The target was a phasin family protein from Magnetococcales.

Target sequence: MSDKSKEGKMDKKVAEQVAEVTRKMVNSIAGLQKINERTMKELAKQQVNAAEAFVTVSSKQIKSLGGMKSVTDVVNAQADIVADVGKMMVENARQTMELLSRSQDELKGLIEQDLNDIVEQVKANTK

Starting binder sequence: DSEEEIEIIKILIKIIKGYKDDLIDQLDDNMDSFAKLIIESADDDDANVIIIISALDQIDRPKKQQTKQFEEIVDEAIEVIEELLEELED

Predicted starting complex, target first:
């Protein structure tokens, strides 16, 4: 009878510790998904903002062309368009890098915290 | 008793290795979702190609480096627990 009682006690203790660690891991993966969903929303907003900036620049250039009187005016307008497009490219790249850097920092912090919590739990249970 | 603790820790090590696999899969799925969003936001034949190329370059490079870093973090946690297991088996 002691063998069955001891076996039943060990199975319950194992199940409890496994459940605790599994719960922490499930919560960790859910946290990663939350960060991803926020990053997706911010990235989508950046695409809308880039499209709006392009419309603004295009409208400015169309109005400028309406005043053209010479070859020099056309050449200068083309240079302005190239410069404005270049600025939009740099700004979009900067915003994307900044967004991804923040997302990486959040992911790293979450993973490190969750793993530290799991390791400390294992140490506490082992004495 | 020590035999019970050893058995539990061996099971936990296997579970944490499963977490490593789940983490990598989730990170890959996240980056695939980002890439799809960027590609779908631009048409093939317009000025958005430059924006797509810039954004994809920013996603692809950090993704590979990030995955390696996260694998290493999980592996370090496993090593700590494996060292604890070795101490109990002595």
């Amino acid at each position: 009878m002691s063998d069955k009682s001891k076996e039943g006690k060990m199975d319950k203790k194992v199940a409890e510790q496994v459940a605790e660690v599994t719960r922490k891991m499930v919560n960790s993966i859910a946290g990663l998904q939350k960060i991803n969903e926020r990053t997706m929303k911010e990235l989508a907003k950046q695409q809308v903002n880039a499209a709006e900036a392009f419309v603004t620049v295009s409208s400015k250039q169309i109005k400028s062309l309406g005043g053209m009187k010479s070859v020099t005016d056309v050449v200068n307008a083309q240079a302005d368009i190239v410069a404005d497009v270049g600025k939009m490219m740099v700004e979009n790249a900067r915003q994307t890098m900044e967004l991804l850097s923040r997302s990486q920092d959040e992911l790293k912090g979450l993973i490190e915290q969750d793993l530290n919590d799991i390791v400390e739990q294992v140490k506490a249970n082992t004495k | 008793d020590s035999e019970e603790e050893i058995e539990i820790i061996k099971i936990l090590i296997k579970i944490i290795k499963g977490y490593k696999d789940d983490l990598i899969d989730q990170l890959d799925d996240n980056m695939d979702s980002f890439a799809k969003l960027i590609i779908e936001s631009a048409d093939d034949d317009d000025a958005n190609v430059i924006i797509i190329i810039s954004a994809l370059d920013q996603i692809d490079r950090p993704k590979k480096q990030q995955t390696k870093q996260f694998e290493e973090i999980v592996d370090e946690a496993i090593e700590v627990i494996e060292e604890l297991l070795e101490e109990l088996e002595d």

All structures and binding changes described here were computed predictions, not experimental observations.

There was reason to expect that P62S, in the binder's second helix, made binding stronger. Proline had only grazed target Q104, whereas serine rested against target L100. Binder L27, M31 and I38 also gained contacts with target L107, L100 and Q47, respectively. Proline strains a helix, so its removal may have let the binder settle more closely. This mutant became the running best.

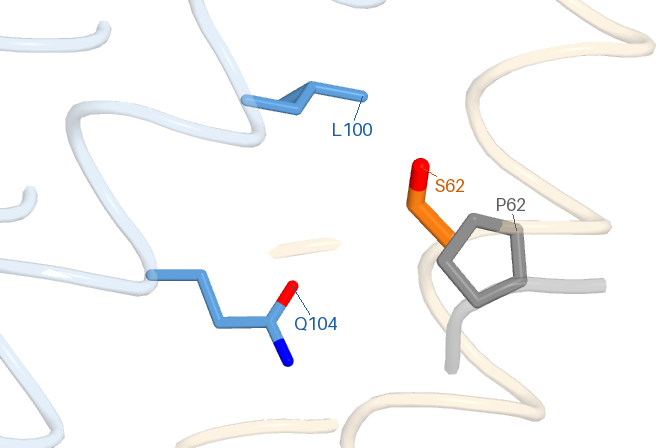
P62S near target L100 and Q104, with the old side chain gray, the new one orange and target residues blue. Here and below, any dashes link polar atoms that lie close in one sampled model; the text follows the consensus of the predictions, so the two can differ.

For E7Q, in the first helix, the prediction was flat binding. Neither side chain touched the target steadily, which probably explained why the charge mattered little. A hydrogen bond appeared between binder Q26 and target Q33, but the edit was not kept.

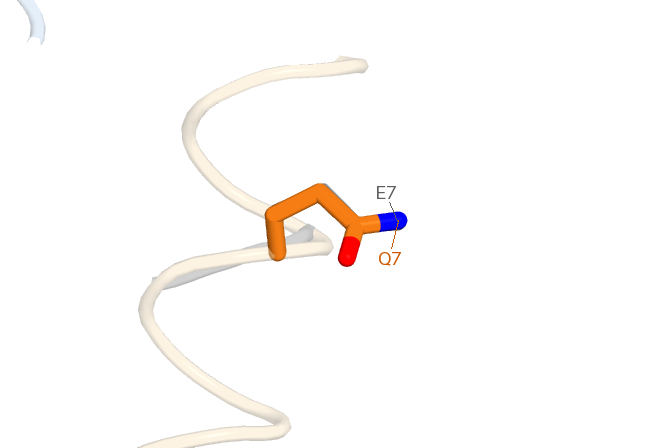
E7Q, with no target residue close enough to be drawn.

Due to Q26N, the modelled interaction was reinforced. This first-helix glutamine had only brushed target L32 and Q33, while the shorter asparagine hydrogen-bonded to target N36, suggesting a better-placed amide. Binder I16, Q58 and Q69 gained packing as L27, M31 and F34 lost some, so the new bond may not have been the whole cause. The mutant, carrying P62S and Q26N, became the running best.

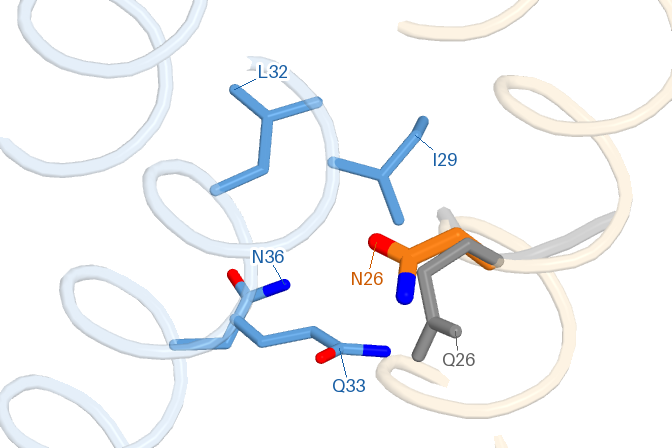
Q26N with target I29, L32, Q33 and N36.

Following I8L, predicted affinity was maintained relative to the running best. Both residues lay against target V14 and Q17 from early in the first helix, so this patch seemed indifferent to side-chain branching. I8 stayed.

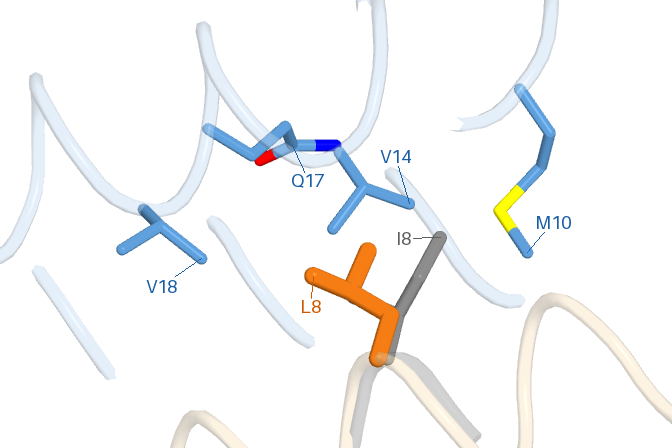
I8L with target M10, V14, Q17 and V18.

With I51M, computed binding came out about equal to the running best. In the second helix, methionine kept the contact with target M88 and traded packing on target N92 for A50. The backbone hydrogen bond to N92 survived, as suited a bond needing no particular side chain. The edit was dropped.

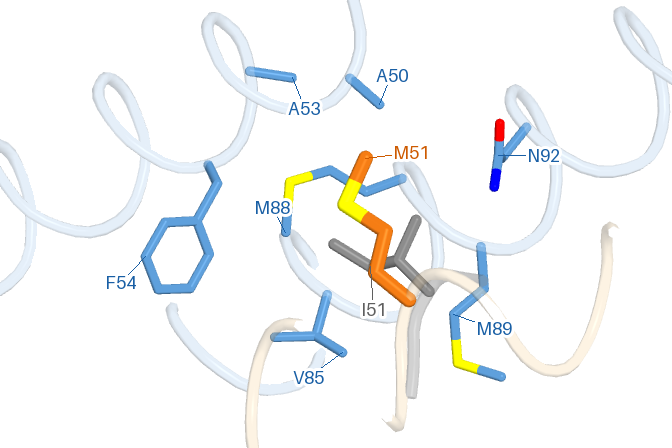
I51M with target residues including A50, M88 and N92.

After A47E, the complex was expected to form as readily as with the running best. Alanine and glutamate both met target F54 from the binder's second helix. Perhaps the glutamate's carbon stem touched the ring while its charge remained in water. A47 was retained.

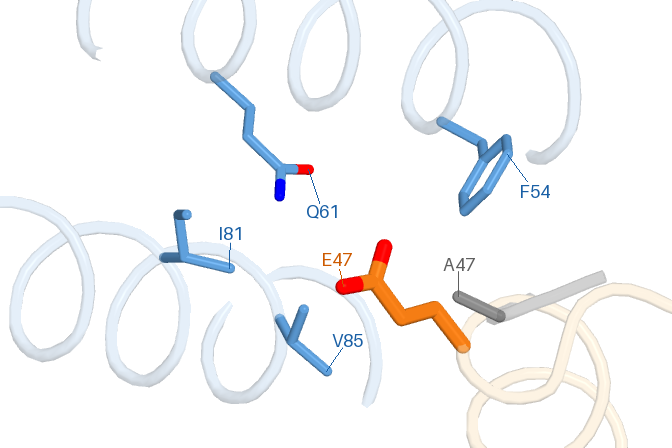
A47E with target F54, Q61, I81 and V85.

There was reason to expect that I15L made binding neither stronger nor weaker. Leucine covered the same hydrophobic target residues, V18 and M25, as this first-helix isoleucine had. Binder L12 additionally reached target V122, without evident benefit, and the running best stood.

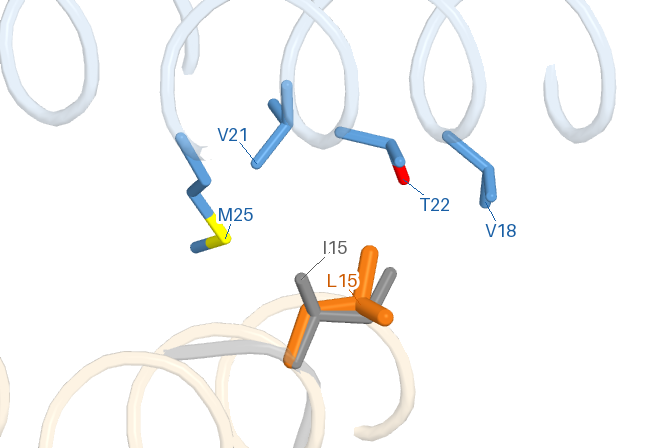
I15L with target V18, V21, T22 and M25.

The computed call for I59L was level binding. Either isomer pressed against target L100 from the second helix, and their similar size and hydrophobicity probably made them interchangeable. The edit was not carried forward.

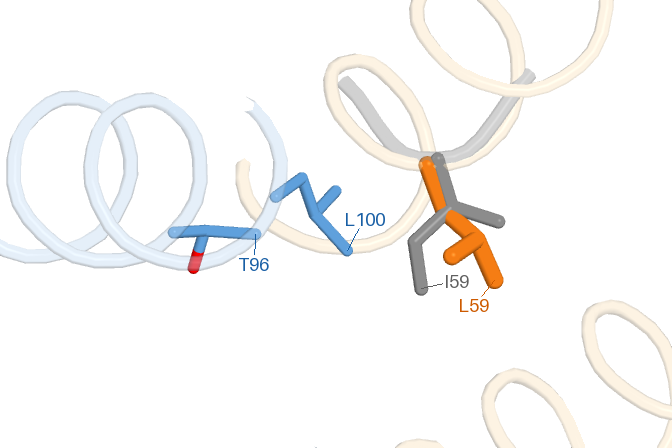
I59L with target T96 and L100.

Due to Q66K, the predicted interaction was severely undermined. Lysine still lay against target Q104, as the second-helix glutamine had, but binder Q58 lost target M97 and binder Q69 lost target K108. A new positive charge about a helical turn from K108 may have been repelled, loosening the surrounding stretch. Q66 stayed.

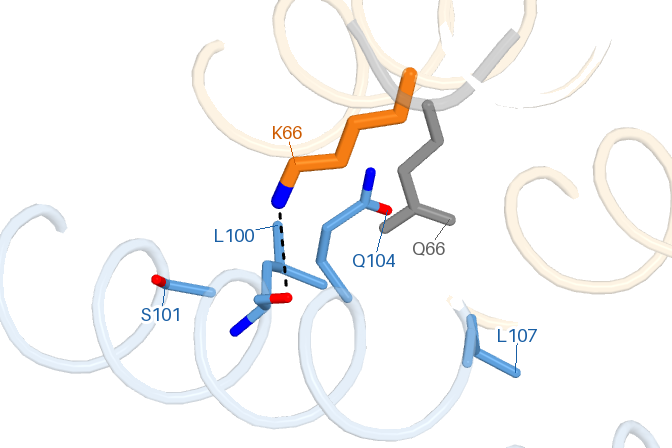
Q66K with target L100, S101, Q104 and L107.

Modelled affinity following A47F held at the level of the running best. Where alanine had touched only target F54, the aromatic ring also reached target I81 and V85. The contacts did not explain why this extra hydrophobic packing brought no gain. With alanine, glutamate and phenylalanine faring alike, the position appeared permissive, and it was left unchanged.

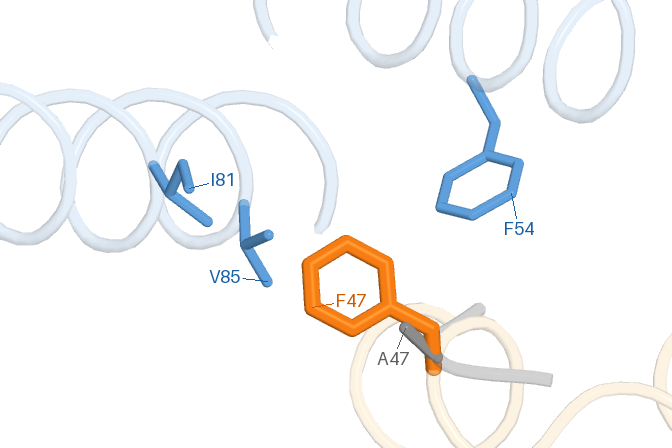
A47F with target F54, I81 and V85.

With Q69H, predicted binding came out weaker than for the running best. Histidine preserved the second helix's contact with target K108 but lost glutamine's hydrogen bond to target Q104, perhaps because a rigid ring could not match the flexible amide's reach. The bond from binder N26 to target N36 also vanished. New packing by binder L23, L27 and F34 evidently did not compensate, and the edit was discarded.

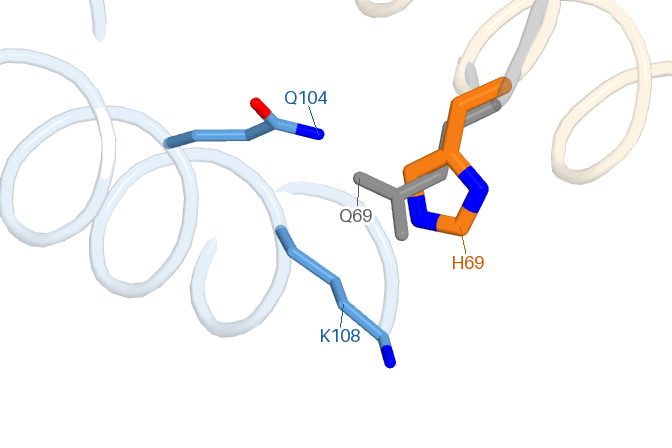
Q69H with target Q104 and K108.

The mutant carrying L37M was predicted to form its complex as readily as the running best. Methionine filled leucine's first-helix place against target M40, L43 and A44, a patch that apparently accepted either nonpolar shape. Elsewhere, binder I8 reached target K13 and binder S54 hydrogen-bonded to target N92, while binder S41 left target Q47. L37 was kept.

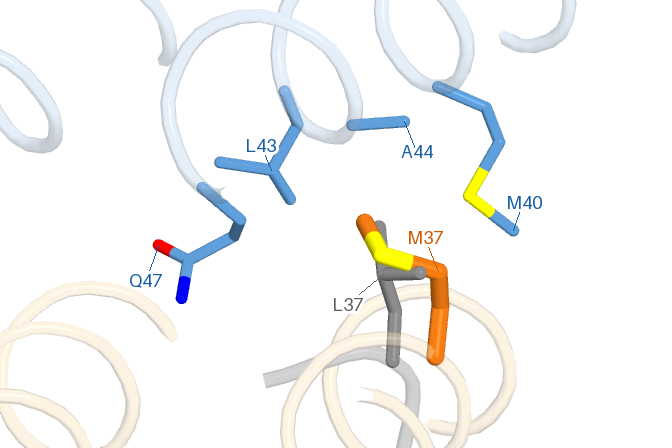
L37M with target M40, L43, A44 and Q47.

L12M, in the first helix, was expected to leave binding neither stronger nor weaker. Leucine had contacted target V18 and V21; the longer methionine kept V21 and exchanged V18 for Q17 and V122. The bond from binder N26 to target N36 disappeared, so either the new packing offset it or it was not essential alone. The running best was unchanged.

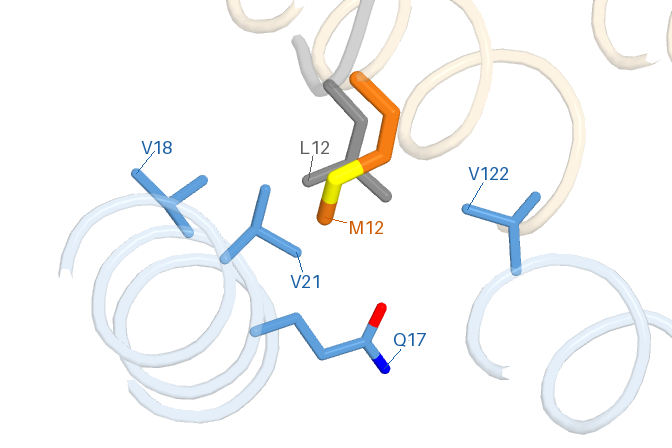
L12M with target Q17, V18, V21 and V122.

For I38L, the modelled call was flat binding. Both side chains sat against target L43 and Q47 from late in the first helix, consistent with a conservative swap. Added contacts from binder I8 to target K13 and binder V80 to target V119 made no clear difference, and I38 remained.

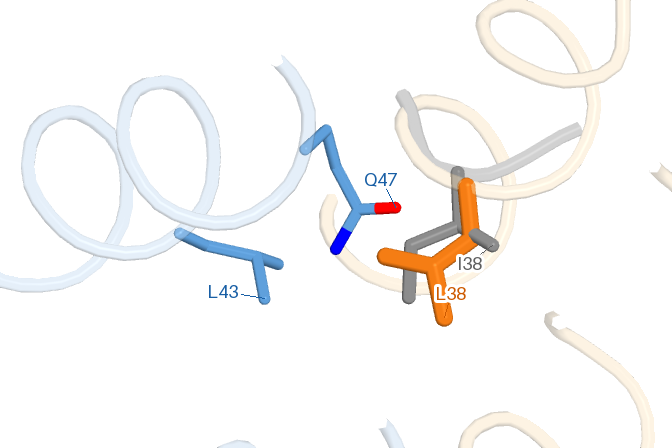
I38L with target L43 and Q47.

Under I52V, the computed interaction was undisturbed. This second-helix isoleucine had only skimmed target Q47 and N92, and the smaller valine made no lasting contact, so there was probably little to lose. The edit was not adopted.

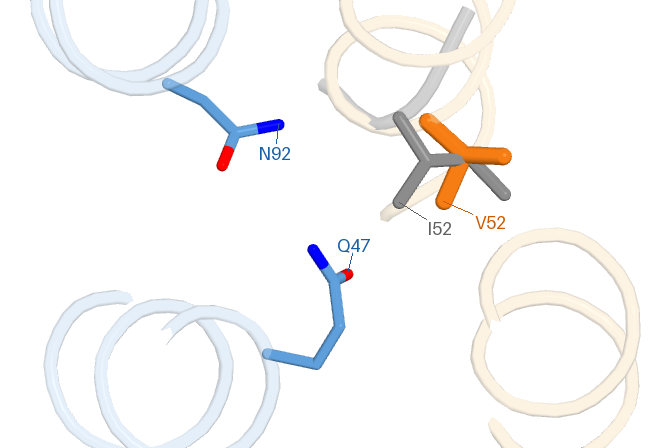
I52V with target Q47 and N92.

Following Y19H, predicted affinity fell far below that of the running best. From the first helix, tyrosine had nestled against target M25, S28, I29 and L115 and hydrogen-bonded to S28. The mutant could not be placed reliably on the target, so its contacts were unknown. The smaller, more polar histidine plausibly could neither fill this largely hydrophobic site nor reach S28. Y19 was retained.

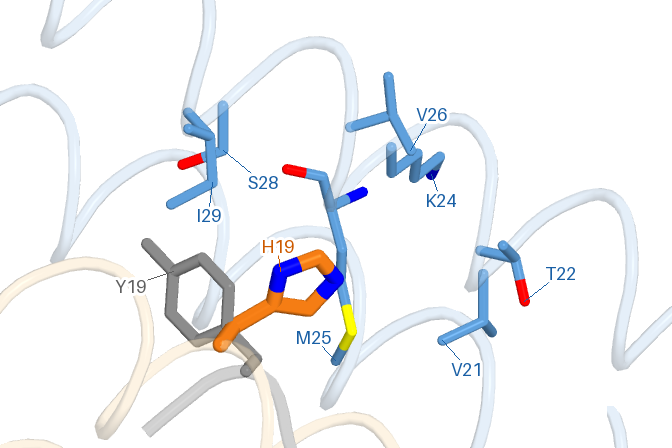
Y19H laid onto the earlier design's pose, with target residues including M25, S28 and I29.

The overall best design carried P62S and Q26N. It had a confidently modelled interface and was predicted to bind far better than the starting binder.

Final binder sequence: DSEEEIEIIKILIKIIKGYKDDLIDNLDDNMDSFAKLIIESADDDDANVIIIISALDQIDRSKKQQTKQFEEIVDEAIEVIEELLEELED

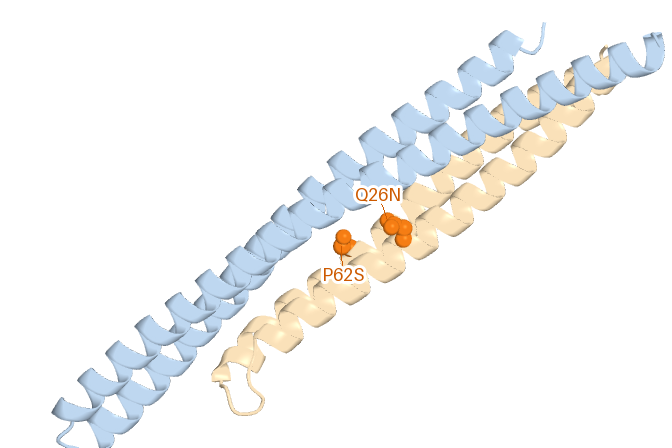
The whole final complex, with the target pale blue, the binder pale orange and side chains differing from the start as orange spheres.

Overall, the predictions favored a long hydrophobic face laid along the target's helices. Binder I8, L12 and I15 covered the target from V14 to M25, and binder F34, L37 and I38 covered it around M40 and L43. On the second helix, I51 met target M88, I59 met target L100, and F70, V74, A77 and I81 ran from target L107 to V122. Similar nonpolar replacements at binder positions 8, 12, 15, 37, 38, 51 and 59 were tolerated without gain, while positions 7, 47 and 52 appeared to matter little.

The predictions were more selective elsewhere on the binder. They favored tyrosine at 19, combining aromatic packing with a hydrogen bond to target S28, and serine over proline at 62, beside target L100. They also favored neutral amides: asparagine at 26 for target N36, and glutamines at 66 and 69 for the region of target Q104 and K108. The choices to avoid, by these predictions, were histidine at 69 and, above all, lysine at 66 and histidine at 19.